A protein surface that mixes oily, aromatic and charged side chains poses a problem of matching. A binder must cover the nonpolar patches closely, yet leave a partner or a route to water for each polar group. Here the surface belonged to a TIGR03757 family integrating conjugative element protein from Pasteurellaceae, and the binder was an 84-residue miniprotein. All structures and effects on binding were computed, and none was tested by experiment.

Target sequence: MRRILLSTVLLFLSYYGYTKENSSVMVTVYTTQNYPIKNTNLADYIYQLDAVEIIEEQISQSLGQDPLIAEKQAKRLMQDKSWVNFQNQLIQAYHGVTKGWKNGIMKVPAIVFNEDSPNPSVIYGEQDVAKAISLYKSHQ

Starting binder: GPLPRVRDLRLPFEDDPEFLAELAEADEEDGESMLEVMYKYRAERRKAGKPIPKVVLVPDSESEALFAAAFGDDDDDDFVFEAV

In the starting model, binder helices 1 and 2 lay against the target helix bearing Y94, H95, T98 and W101. The binder's N-terminal segment formed backbone hydrogen bonds with target M106 and V108, and its C-terminal segment lay near target P120 and S121. Each candidate was compared with the parent sequence, meaning the best design up to that point. Replacements always refer to the binder.

## Candidate 1: F79Y

With F79Y in place, the binder was predicted to bind about as well as the parent sequence. This loop phenylalanine had rested on target S121, whereas tyrosine only grazed I123. The binder also shifted, and its L66 left target K107. The added hydroxyl found no hydrogen-bond partner on the target, and F79 was retained.

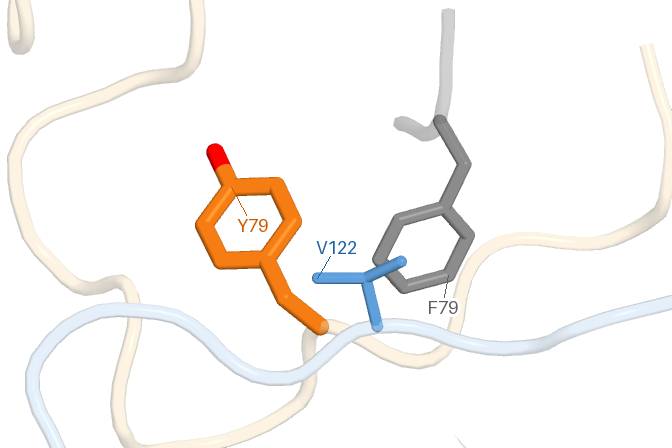
F79Y near target V122, with the old binder laid onto the new pose; in the close-ups the old side chain is gray, the new one orange and the target's residues blue. Each close-up shows one of several predicted models, with close polar atoms joined by dashes; the description keeps to bonds found in a majority of the models.

## Candidate 2: M34K and F71Y

The predicted effect of M34K with F71Y on binding was negative. M34, in helix 2, had lain against target Y94 and H95, while F71, in helix 3, had no consistent contact. The candidate could not be placed reliably on the target. A charge in place of methionine may have suited that aromatic surface poorly, but the replacements were not tested separately. Neither was kept.

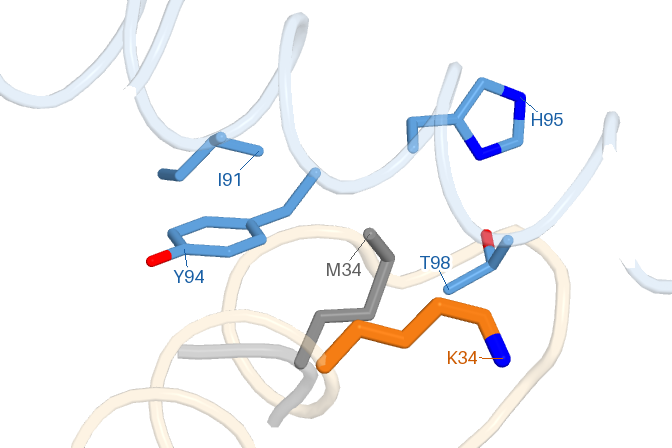
M34K with target I91, Y94, H95 and T98.

## Candidate 3: V55I

Relative to the parent sequence, V55I was predicted to disfavor complex formation. The loop valine had touched target L49, D50 and E53, and its backbone had hydrogen-bonded to E53. Isoleucine gave no dependable model of the complex. Perhaps there was no room for another methylene group, and valine stayed.

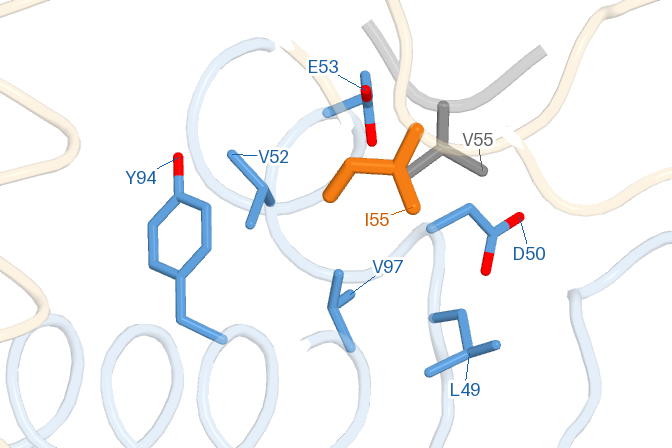
V55I among target L49, D50, V52, E53, Y94 and V97.

## Candidate 4: L23E and V55T

Together, L23E and V55T greatly decreased the predicted affinity. L23, in helix 1, had covered target T98, and V55 had sat against L49, D50 and E53. The new binding arrangement was too uncertain to interpret. Both replacements put polar groups where hydrocarbon had met the target, which can be costly if they lose access to water. Their shares of the loss were unknown, and both were discarded.

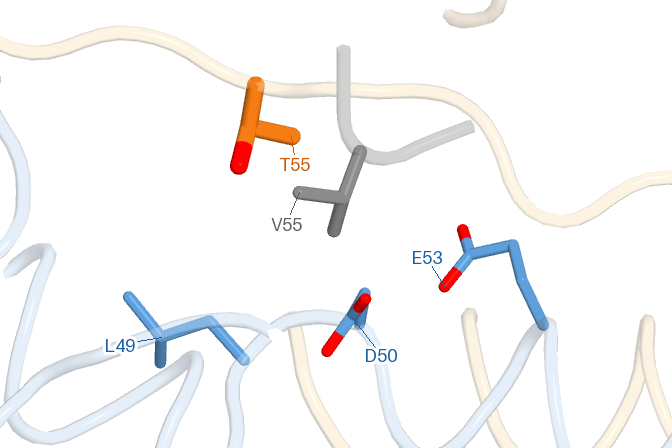
V55T beside target L49, D50 and E53, with the variant laid onto the earlier design's pose.

## Candidate 5: L23Q

L23Q made the design a much poorer binder by prediction. Leucine had lain on target T98, and with glutamine the binder found no well-defined position. A neutral polar side chain was thus enough to cause a large loss here, suggesting that the site depended on leucine's nonpolar surface, its shape, or both. L23 remained.

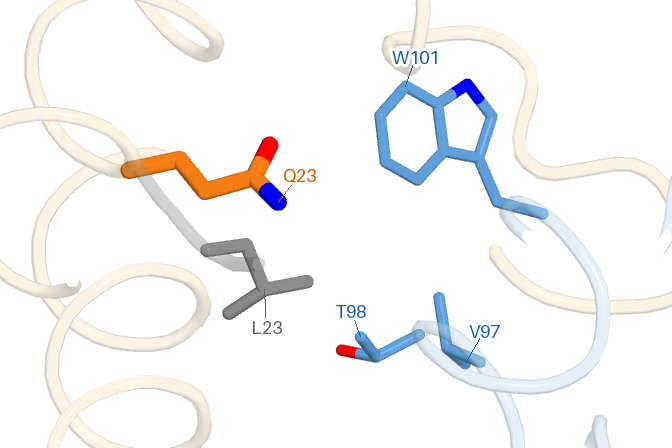
L23Q near target V97, T98 and W101, with the variant laid onto the earlier design's pose.

## Candidate 6: D27Y

With D27Y in place, modeled binding was stronger than for the parent sequence. The aspartate, in helix 1, had hydrogen-bonded to target H95 and touched T98. Tyrosine instead packed against I91 and H95 and hydrogen-bonded to Q92. A broad ring with a polar tip probably suited this mixed surface.

The binder also shifted: its L11, P12 and F13 gained contacts with target G100, V97 and Y94, respectively, while its L66 left K107. Some of the benefit may have arisen there. This candidate became the parent sequence.

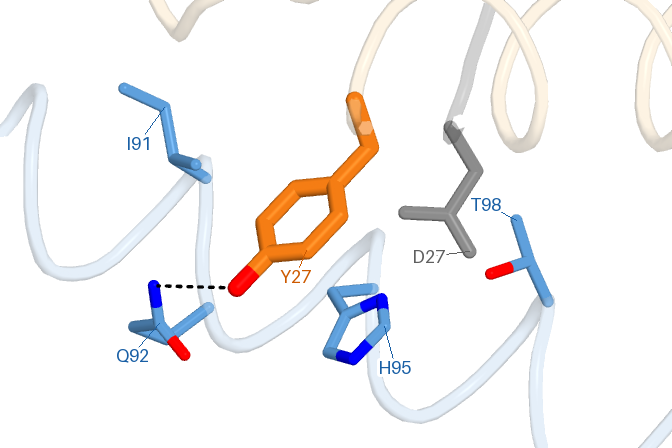
D27Y with target I91, Q92, H95 and T98.

## Candidate 7: V84L

Carrying V84L, the binder was expected to bind the target better. The C-terminal valine had touched target P120 and V122. Leucine kept these contacts and also reached I105 and V112. The longer side chain apparently filled this hydrophobic cluster more completely, and V84L joined D27Y in the parent sequence.

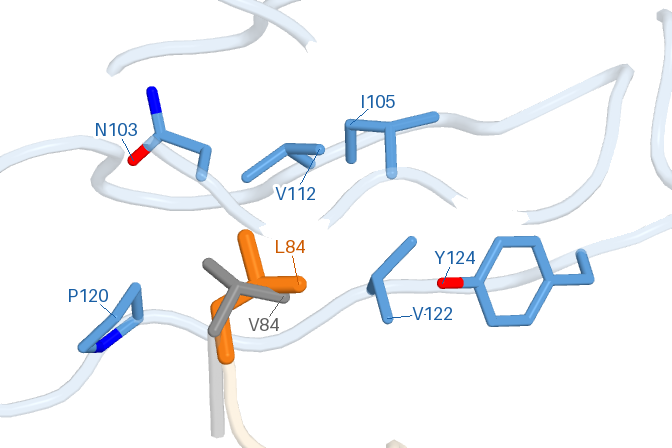
V84L among target N103, I105, V112, P120, V122 and Y124.

## Candidate 8: Y27I

The computed effect of Y27I on binding was strongly negative. Isoleucine gave up tyrosine's contacts with target I91 and H95 and its hydrogen bond to Q92, settling against T98 instead. Binder F13 and L35 gained contacts, while V55 left target D50. Since both aspartate and isoleucine fared worse than tyrosine, the position seemed to reward reach, ring packing and a polar tip more than hydrophobicity alone. Y27 was kept.

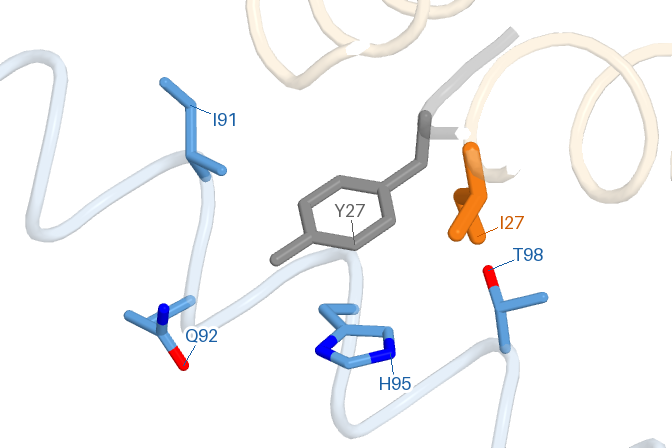
Y27I with target I91, Q92, H95 and T98.

## Candidate 9: L23I

In the models, L23I strongly disfavored complex formation. Isoleucine still touched target T98, as leucine had, and binder V55 lost its contact with D50. These small differences did not explain so large an effect. Isoleucine branches at the β-carbon, close to the backbone, so it may have fitted or supported helix 1 less well. The replacement was dropped.

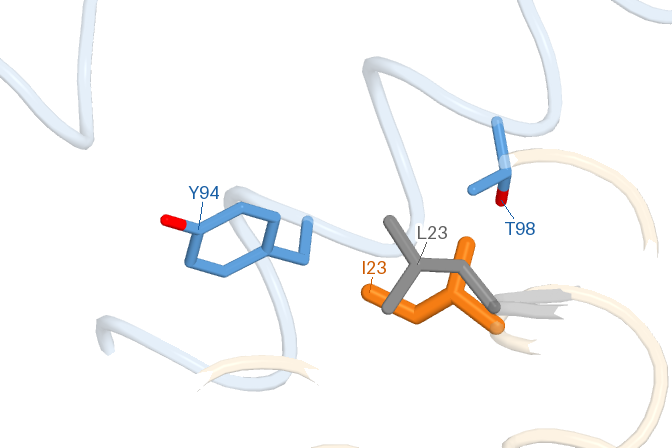
L23I beside target Y94 and T98.

## Candidate 10: L57M

L57M lowered the binder's predicted affinity. Leucine, in strand 2, had rested against target N34, whereas methionine made only glancing contact with T32 and V108. The flexible, unbranched chain may have filled the space less snugly, and the parent sequence was unchanged.

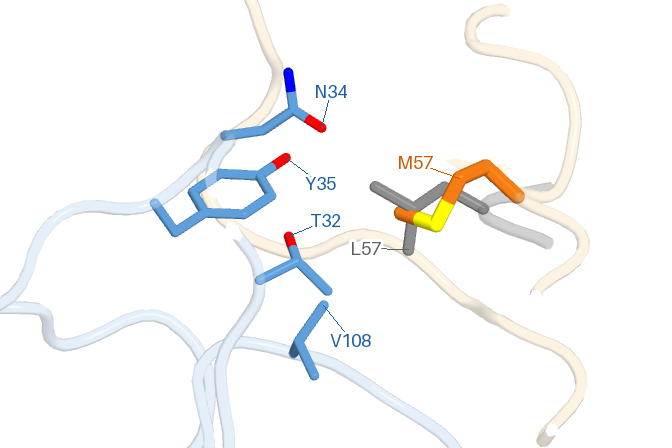
L57M near target T32, N34, Y35 and V108.

## Candidate 11: D76S

D76S gave a binder predicted to be roughly equivalent to the parent sequence. Neither aspartate nor serine made a persistent contact with the target from this loop position. The charge therefore seemed to matter little in this background, and the replacement was not adopted.

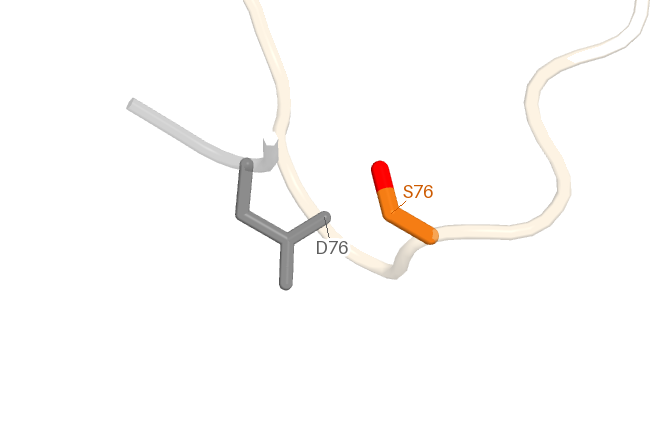
D76S, with the old binder laid onto the new pose and no target residue close enough to be drawn.

## Candidate 12: L9I and M38L

With L9I and M38L in place, computed binding was about the same as for the parent sequence. In strand 1, isoleucine preserved the backbone hydrogen bond to target M106 and the packing against M106 and V108, though it lost K107. In helix 2, leucine lay against target Y94 as methionine had. Conserving the nonpolar character and backbone pairing probably made the pair tolerable, but neither replacement was carried forward.

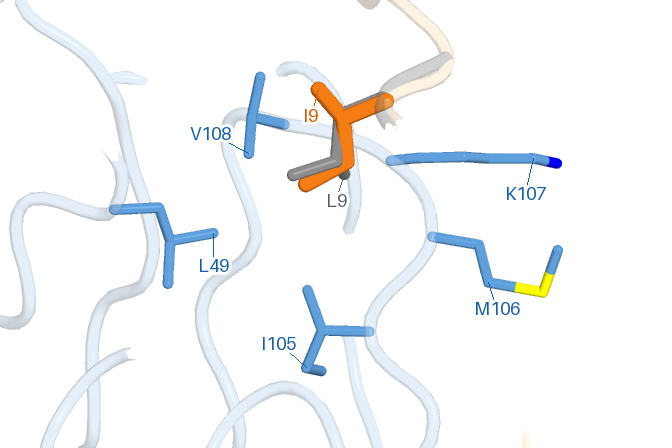
L9I with target L49, I105, M106, K107 and V108.

## Candidate 13: L57V

The binder bearing L57V was predicted to bind less well. Valine lost leucine's contact with target N34 and only brushed T32. Both a shorter side chain and a more flexible one had now given up N34, suggesting that leucine's particular shape mattered. L57 stayed.

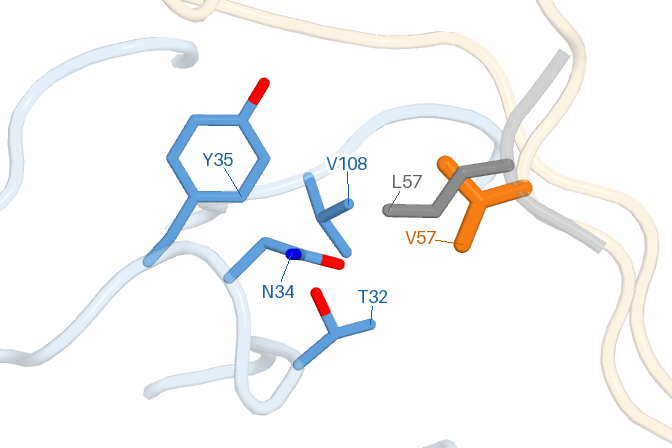
L57V near target T32, N34, Y35 and V108.

## Candidate 14: F13V

F13V had a large negative effect on modeled binding. The loop phenylalanine had only lightly touched target Y94 and V97, and valine lay against W101 instead. Meanwhile, binder L11 lost target L49 and G100, and binder V55 lost D50. The ring may have held the surrounding loop in shape, a role that its light contacts would not reveal. F13 was retained.

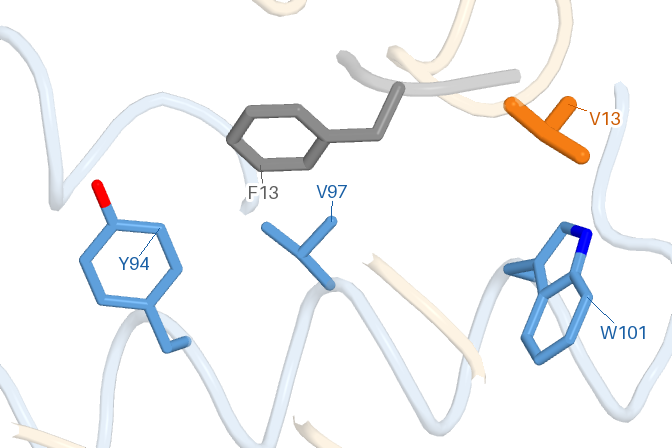
F13V with target Y94, V97 and W101.

## Candidate 15: L23T

Relative to the parent sequence, L23T was computed to disfavor complex formation. Threonine maintained the contact with target T98, but binder L57 lost N34. The penalty was smaller than for isoleucine, which is also β-branched and more hydrophobic, and the contacts did not explain that order. Leucine's specific fit seemed more important than polarity alone, and it was kept.

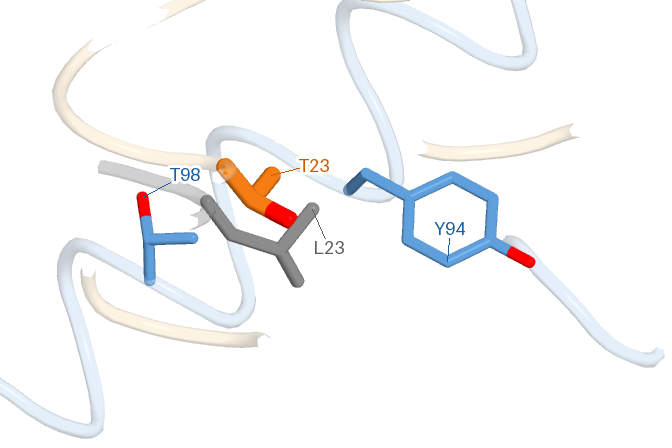
L23T beside target Y94 and T98.

## Candidate 16: V6F and R7M

V6F and R7M together increased the predicted affinity. In the N-terminal loop, phenylalanine kept valine's contact with target K107 and extended to G125. Methionine preserved arginine's packing on Y35 and its backbone hydrogen bond with V108. Elsewhere, binder D8 gained a salt bridge with K107 and L57 reached T32 and V108, while V55 left D50 and F81 left L135.

A ring can lie close against glycine, and removing arginine may have eased repulsion near target K107. Neither replacement could be credited alone, and both entered the parent sequence.

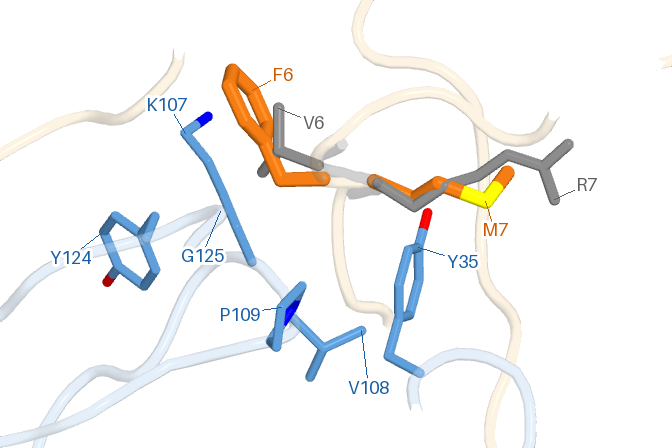
V6F and R7M with target Y35, K107, V108, P109, Y124 and G125.

## Candidate 17: L20W and R42Y

L20W with R42Y produced a far poorer binder in the prediction. In helix 1, tryptophan kept leucine's contact with target W101 and added V97. In helix 2, tyrosine hydrogen-bonded to target E56 and Y94, but could not reproduce arginine's salt bridge with E56. Binder R5 and Y27 gained interactions, whereas L11 lost target L49 and G100, and P12 lost V97. Crowding of that loop, loss of the charge pair, or both could have been responsible. Neither replacement was kept.

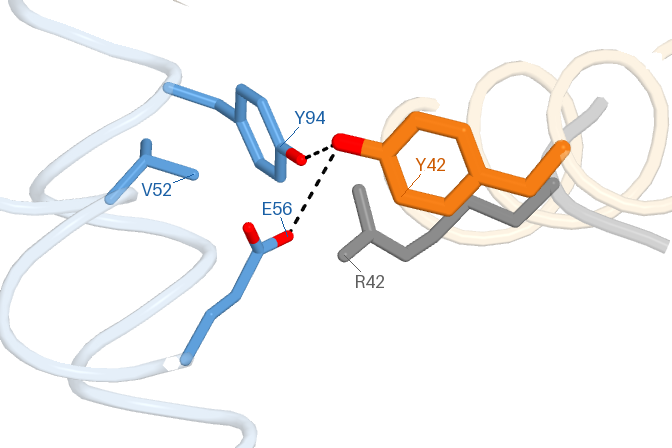
R42Y with target V52, E56 and Y94.

## Candidate 18: L11Y

With L11Y in place, predicted binding was weaker than for the parent sequence. The loop leucine had nestled against target L49, G100 and W101. Tyrosine exchanged L49 for V97 and formed hydrogen bonds to the backbone of G100, W101 and I105. Binder L35 gained target L90, while A24 lost T98. The new hydrogen bonds may not have repaid the cost of burying a hydroxyl and giving up L49, and leucine remained.

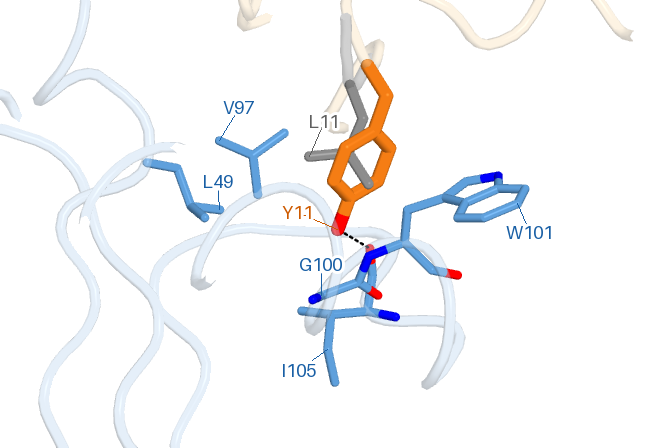
L11Y among target L49, V97, G100, W101 and I105.

## Candidate 19: M38L

With M38L alone, the binder was expected to bind much as the parent sequence did. Leucine maintained methionine's contact with target Y94 and added L90, without a clear benefit. Consistent with the earlier pairing with L9I, this helix 2 position seemed to accept either nonpolar side chain. M38 was retained.

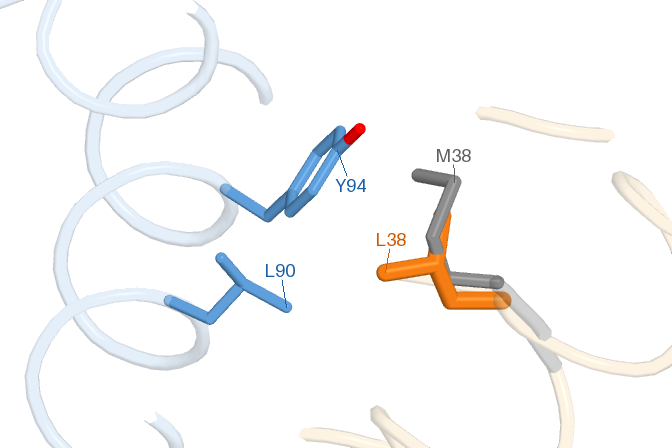
M38L beside target L90 and Y94.

## What the predictions favored

The best design overall was candidate 16, which carried V6F, R7M, D27Y and V84L. It was predicted to bind far better than the starting sequence, and its interface was modeled with confidence.

Final binder: GPLPRFMDLRLPFEDDPEFLAELAEAYEEDGESMLEVMYKYRAERRKAGKPIPKVVLVPDSESEALFAAAFGDDDDDDFVFEAL

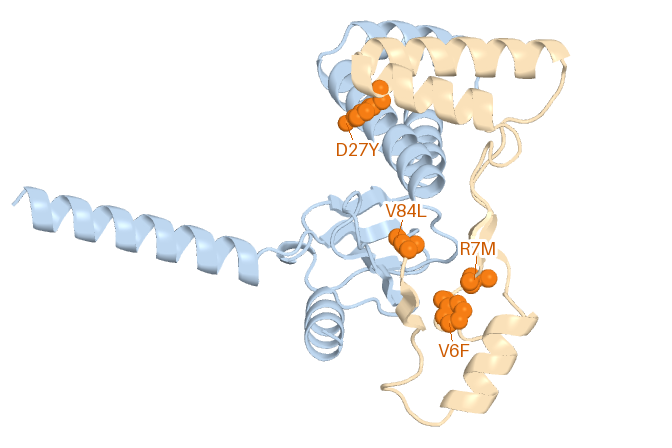
The whole final complex, with the target in pale blue, the binder in pale orange and the side chains that differ from the start as orange spheres.

Along the target helix, the predictions favored tyrosine at binder position 27, packing on I91 and H95 and hydrogen-bonding to Q92, and specifically leucine at 23, over T98. At position 84 they favored leucine, long enough to span target I105, V112, P120 and V122. Phenylalanine at 6 and methionine at 7 were favored as a pair, near target K107, G125 and Y35.

The models also supported keeping binder L11 and V55 against target L49, L57 against N34, and the ring of F13 in its loop. Position 38 accepted methionine or leucine beside target Y94. Evidence for M34, L20 and the salt bridge from R42 to target E56 came only from paired replacements. At its ends, the final binder made backbone hydrogen bonds to target M106 and V108 and to P120, V122 and Y124. Its D8 and D60 paired with target K107 and its D76 with K131, although D76 had seemed dispensable in an earlier parent sequence.

The changes to avoid, according to these predictions, were polar or β-branched residues at 23, smaller side chains at 13 and 27, extra bulk at 11 and 55, and methionine or valine at 57. Overall, the models favored closely fitted nonpolar side chains with well-placed polar partners, and added contacts or hydrogen bonds alone did not ensure better predicted binding.